Notes on a minibinder for a Papilionoidea RNA-directed DNA polymerase

The binder covers a largely hydrophobic surface of the target, an RNA-directed DNA polymerase from Papilionoidea, possibly represented here by a single domain. The surface runs from an acidic N-terminal stretch across several helices to a group of short strands. All structures and outcomes described here are model predictions, not experimental results.

Target sequence: MAETPADFPVDVDLIASATKRDRTLSRVSHYVLSGWPDRVTDSELRPYWLHRSELSFHEECILFGCRVVVPPSLREPCLGALHKTHAGVVQTNALARSYVWWPQLNHDI

Starting binder, 94 residues: MSERERRRLREALREIERAMRDLEELIRQYRRNGPPNDPEVRAIIRVLNLMLSVLTIMHRFLREQEANGDSDGPLPAEMRELARRIRRALRRQA

Helix 2 of the binder supplies most of the starting interface. Its V47, L50 and M51 lie against the target's helices, while I57 and F61 reach the strands. Helix 3 runs past target Q91, L95 and Y99. All mutations are in the binder, and each variant is made from and compared with the current lead, initially the starting design.

Variant I to A at position 86, scored against the target: essentially no change in predicted affinity. This helix 3 isoleucine only grazes target L95, and alanine grazes L95 and Y99, so little direct contact seems to be at stake. The starting design remains the lead.

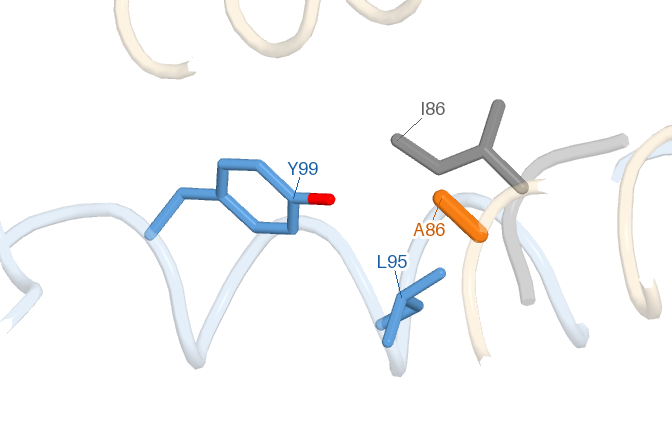
I to A at position 86 near target L95 and Y99, with the old side chain gray, the new one orange and target residues blue. Only one of the repeated predictions is pictured each time, with dashes for its possible hydrogen bonds; the text goes by what most predictions agree on, which may be fewer bonds.

According to the structural model, V to N at position 54 sharply decreases binding. The valine, on helix 2, lightly touches target Y99 and V100; with asparagine, the binder cannot be placed reliably. A polar amide may be costly to bury in these hydrophobic surroundings.

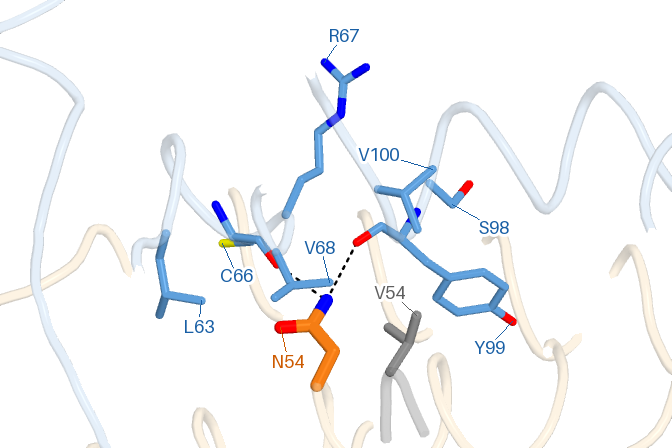
V to N at position 54, with target V68, Y99 and V100.

Predicted binding by the variant with A to L at position 43 falls far behind that of the current lead. The helix 2 alanine rests against target H86, and the variant has no dependable bound structure. There may be too little room for leucine.

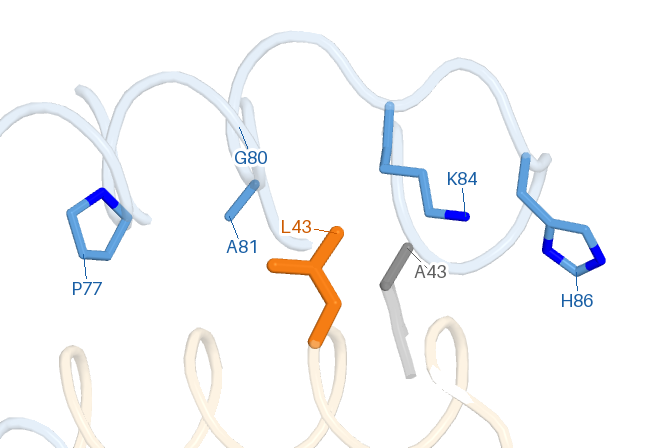
A to L at position 43, with target A81, K84 and H86.

Variant I to K at position 44, scored against the target: a large gain in predicted affinity. Lysine keeps the isoleucine's contact with target V89, adds H86 and hydrogen bonds to the backbone of A87. Its long aliphatic stem and polar tip plausibly suit a loop offering both packing and backbone oxygens. Nearby on helix 2, binder E40 gains a hydrogen bond to target H86. This variant becomes the current lead.

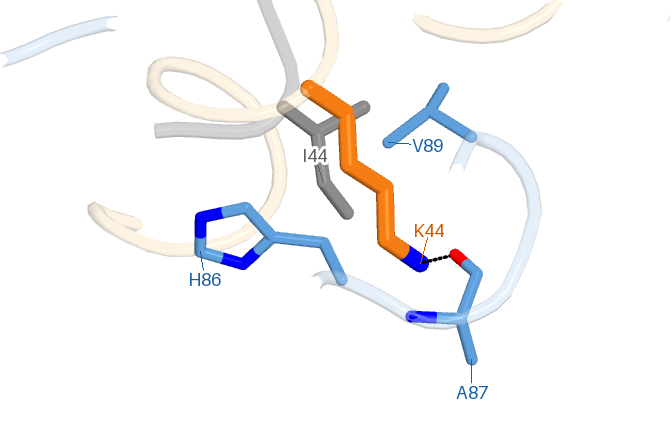
I to K at position 44, with target H86, A87 and V89.

In the structural model, I to A at position 86, now made on the new lead, greatly decreases binding. The side chain merely trades a glancing contact with target L95 for one with Y99. Farther away, binder E40 and K44 lose their hydrogen bonds to the target, and binder A43 leaves target H86. The local contacts do not explain the loss, but a previously neutral mutation may be acting indirectly in this background.

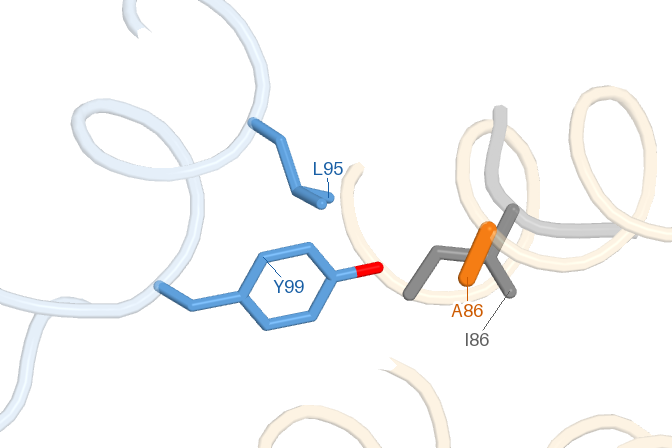
I to A at position 86, with target L95 and Y99.

Modelled binding with P to E at position 74 trails that of the current lead by a wide margin. This loop proline has no consistent target contact, yet its replacement leaves the binder's placement uncertain. Proline's rigidity may help shape the connection between helices 2 and 3.

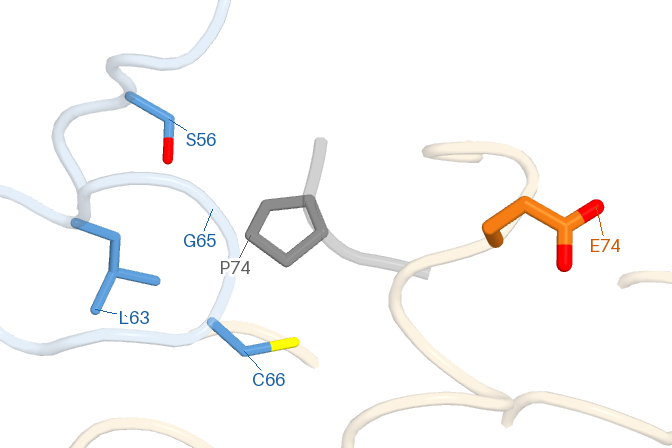
P to E at position 74, laid onto the earlier design's pose, near target L63, G65 and C66.

Variant A to Y at position 43 with V to T at position 54, scored against the target: a large predicted loss in affinity. In the lead these residues touch target H86 and V68, respectively; the variant gives no trustworthy complex. Bulk at 43 and polarity at 54 both echo earlier losses, but their effects cannot be separated here.

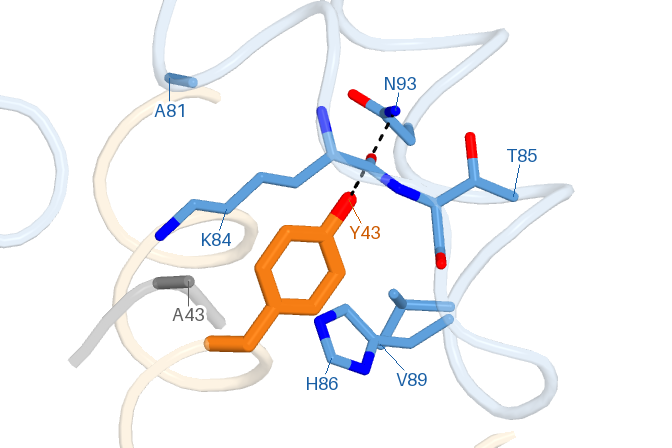
A to Y at position 43, with target K84, H86 and V89.

According to the model, R to F at position 46 with V to I at position 47 leaves binding about the same, though the binder shifts. Arginine's salt bridge to target D7 and contact with F8 give way to phenylalanine packing against target V10, P77, C78 and A81. Position 47 moves from target V89, T92 and N93 to A81 and L82. New hydrophobic contacts along helix 2 appear to offset those lost. Neither mutation is kept.

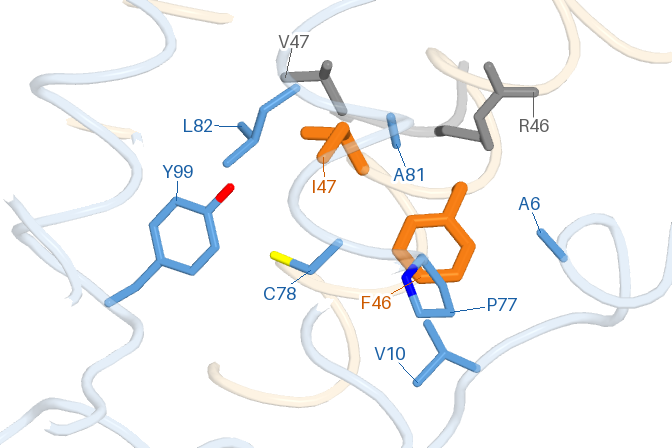
R to F at position 46 and V to I at position 47, with target V10, P77, A81 and L82.

Predicted binding with L to H at position 48 and R to N at position 85 far surpasses that of the current lead. On helix 2, histidine retains leucine's contact with target V89 and adds T92, perhaps a good match for a partly polar edge. On helix 3, asparagine touches target L95 as arginine did. Binder N49 gains a hydrogen bond to the backbone of target V10, while those from binder E40 and K44 disappear. Neither mutation can be credited alone, and both join K44 in the new lead.

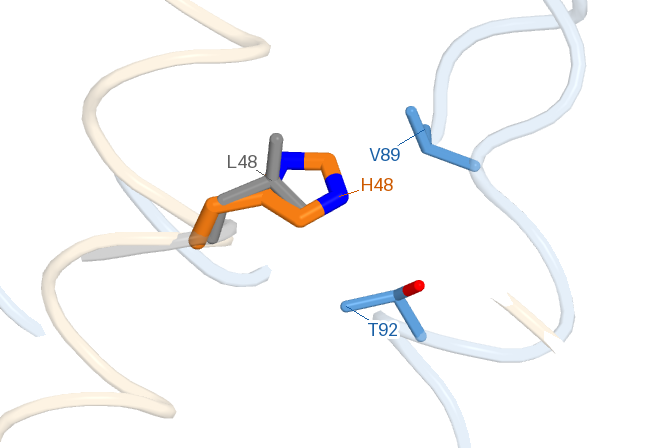
L to H at position 48, with target V89 and T92.

Variant L to F at position 50 with R to F at position 60, scored against the target: a steep loss in computed affinity. On helix 2, the leucine nestles among target V10, C78 and L82, and the arginine pairs with target E59. No reliable complex emerges for the variant. Crowding, loss of the salt bridge or both could be responsible.

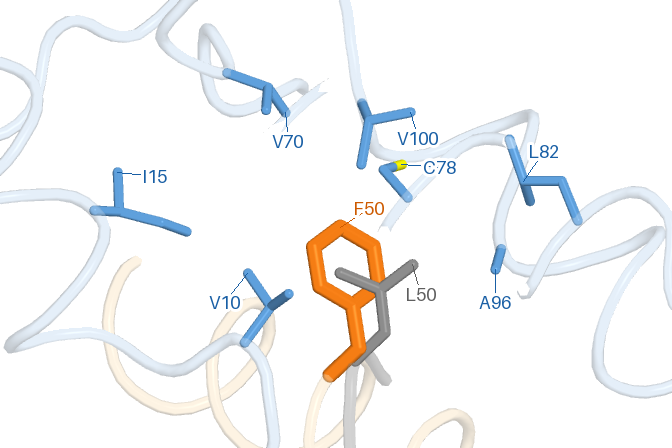
L to F at position 50, with target V10, C78 and L82.

The model indicates that R to L at position 46 strongly decreases binding. Arginine lies along target D7, F8 and A81 and forms a salt bridge with D7; with leucine the binding mode is unresolved. Leucine cannot pair with the aspartate, and may provide less compensating surface than phenylalanine did alongside binder I47.

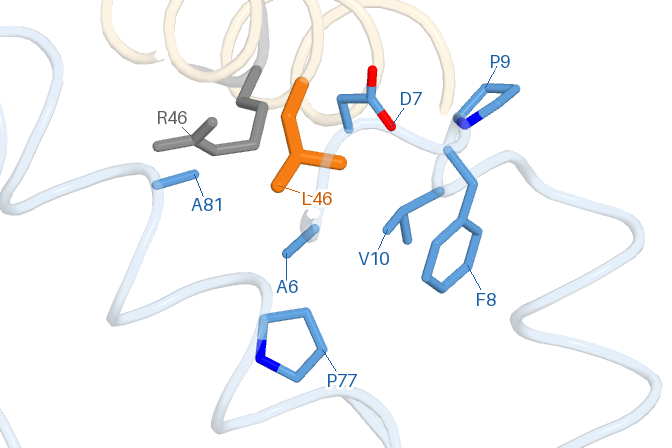
R to L at position 46, with target D7, F8 and A81.

Expected binding with F to R at position 61 and E to R at position 64 lags far behind that of the current lead. Late in helix 2, the phenylalanine covers target S56, F57, H58, C61 and L63, of which arginine keeps only H58 and L63. Position 64 exchanges contact with target H58 for a salt bridge to E59. That charge pair apparently does not make up for the lost packing.

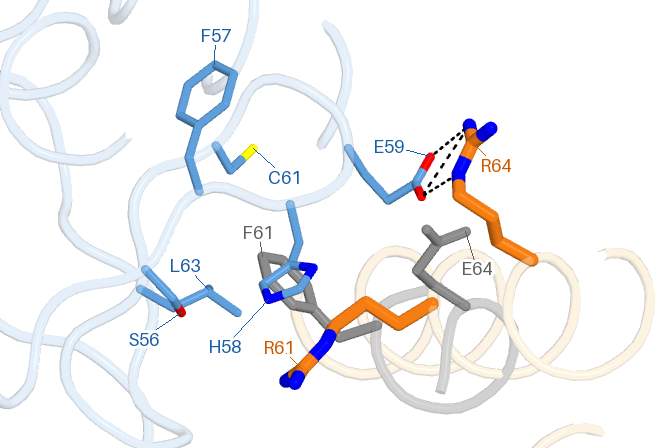
F to R at position 61 and E to R at position 64, with target H58, E59 and L63.

Variant F to R at position 61 alone, scored against the target: a loss in predicted affinity. Arginine hydrogen bonds to target H58 but again gives up S56, F57 and C61, suggesting that these strands prefer a broad aromatic ring. The loss is smaller than for the pair, so the mutation at 64 probably added to the cost there.

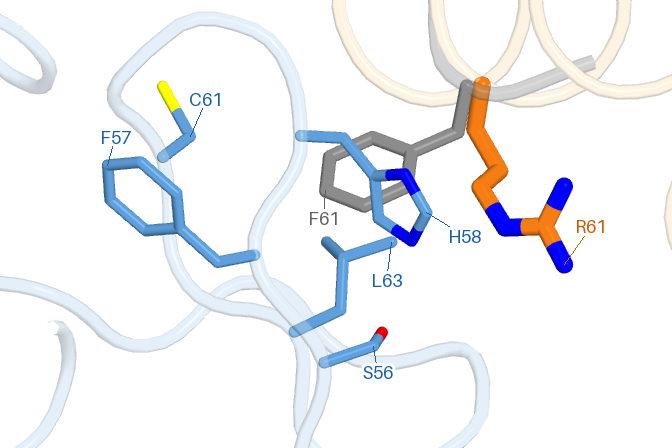
F to R at position 61, with target S56, F57, H58, C61 and L63.

According to the structural model, M to V at position 51 decreases binding. Methionine extends from helix 2 to target T92, L95 and A96, whereas valine reaches only A96. Hydrogen bonds from binder S53 and E78 are also lost. The short, branched side chain seems unable to span this stretch of target helix.

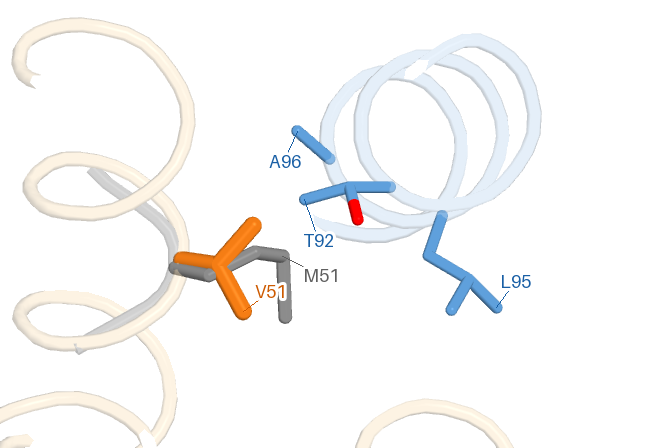
M to V at position 51, with target T92, L95 and A96.

Computed binding with S to Y at position 53 is far weaker than that of the current lead. This helix 2 serine hydrogen bonds to the backbone of target V10 and sits against D11. The variant cannot be positioned with confidence, probably because so close an approach leaves little space for a ring.

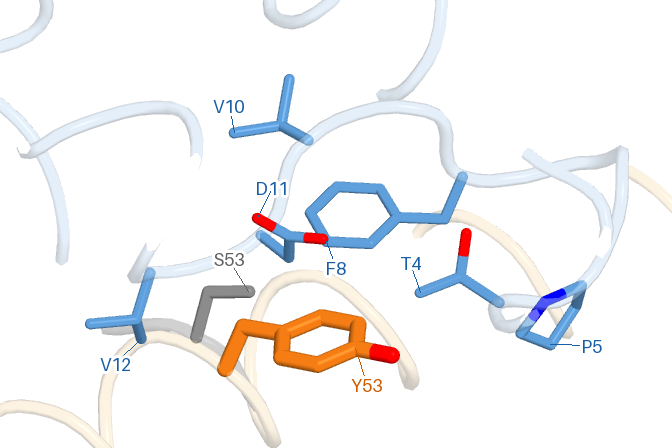
S to Y at position 53, with target V10, D11 and V12.

Variant R to L at position 46 with R to E at position 88, scored against the target: a large predicted drop in affinity. No convincing bound arrangement appears. Binder R88, on helix 3, has no lasting target contact, while binder R46 pairs with target D7. Leucine at 46 already produces such a loss alone, so the effect at 88 is unknown.

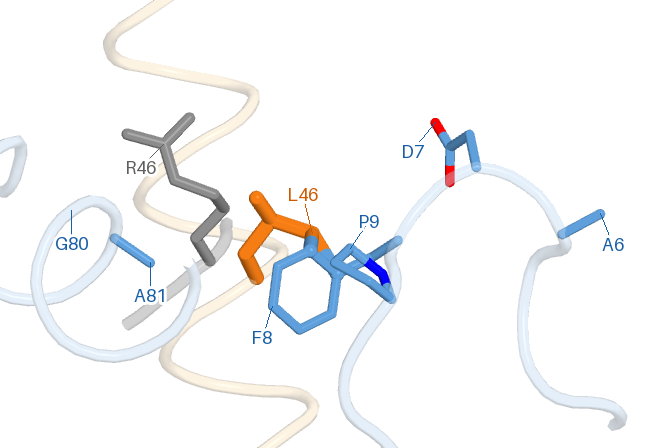
R to L at position 46, with target D7, F8, G80 and A81.

In the model, R to L at position 46 with S to A at position 53 greatly reduces binding. The binder shifts, taking position 46 from target D7 and F8 toward V10, P77 and C78. Alanine touches target D11 and V12 but lacks serine's hydrogen bond, and binder V47 leaves target T92 and N93. The new packing seems a poor substitute for what is lost.

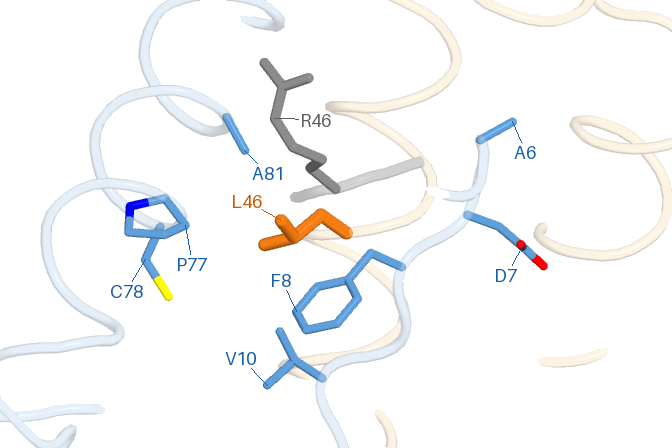
R to L at position 46, with target D7, V10, P77 and C78.

Predicted binding with R to L at position 46 and F to R at position 61 falls far short of the current lead's. In a shifted complex, leucine touches only target P77 and arginine only target H58, and both binder R42 and position 46 lose their salt bridges to target D7. Each mutation is unfavorable alone, and neither rescues the other.

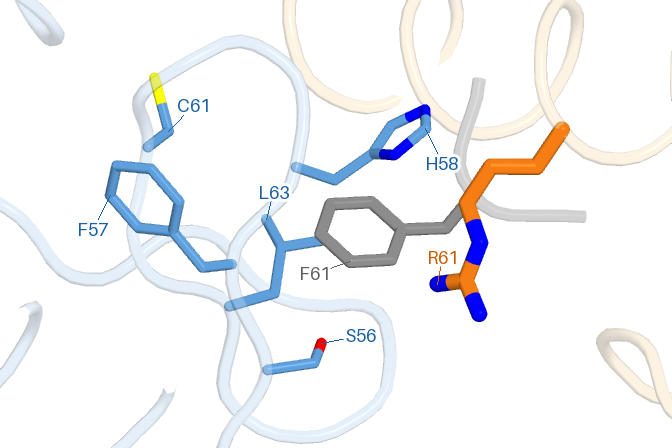
F to R at position 61, with target F57, H58 and L63.

Variant M to N at position 58, scored against the target: little change in predicted affinity. The helix 2 methionine contacts target L63, C66 and R67. Asparagine keeps L63 and C66 and hydrogen bonds to the C66 backbone, which may balance the reduced packing. The mutation is not carried forward.

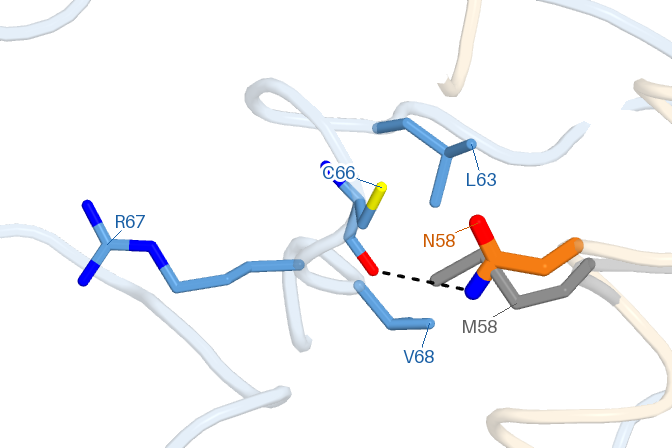
M to N at position 58, with target L63, C66 and R67.

The best design overall carries I to K at position 44, L to H at position 48 and R to N at position 85. It is predicted to bind far better than the start, with a confidently modelled interface.

Final binder: MSERERRRLREALREIERAMRDLEELIRQYRRNGPPNDPEVRAKIRVHNLMLSVLTIMHRFLREQEANGDSDGPLPAEMRELARNIRRALRRQA

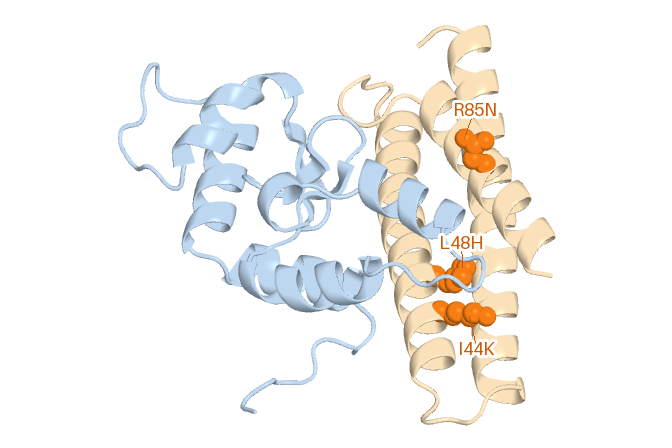
The whole final complex, with the target pale blue, the binder pale orange and the side chains changed at positions 44, 48 and 85 as orange spheres.

The predictions favor a binder whose helix 2 lays a hydrophobic stripe across this target: V47 and L50 against the helices, a long side chain such as methionine at 51, nonpolar V54 and I57 by target V68, and an aromatic ring at 61 over the strands. Polar binder residues line the edges. R42 and R46 pair with target D7, N49 and a small S53 hydrogen bond to the backbone of target V10, and lysine is preferred to isoleucine at 44. Histidine at 48 and asparagine at 85 are supported as a pair, and helix 3 adds contacts with target Q91, L95 and Y99. Position 58 accepts methionine or asparagine.

The predictions disfavor bulk at 43 and 53, asparagine at 54, valine at 51, arginine at 61 and paired phenylalanines at 50 and 60. Leucine at 46 fares poorly in every variant containing it, although phenylalanine there is tolerated together with isoleucine at 47. Binder P74 and I86 are also worth keeping, since even residues with little direct target contact can matter greatly to modelled binding.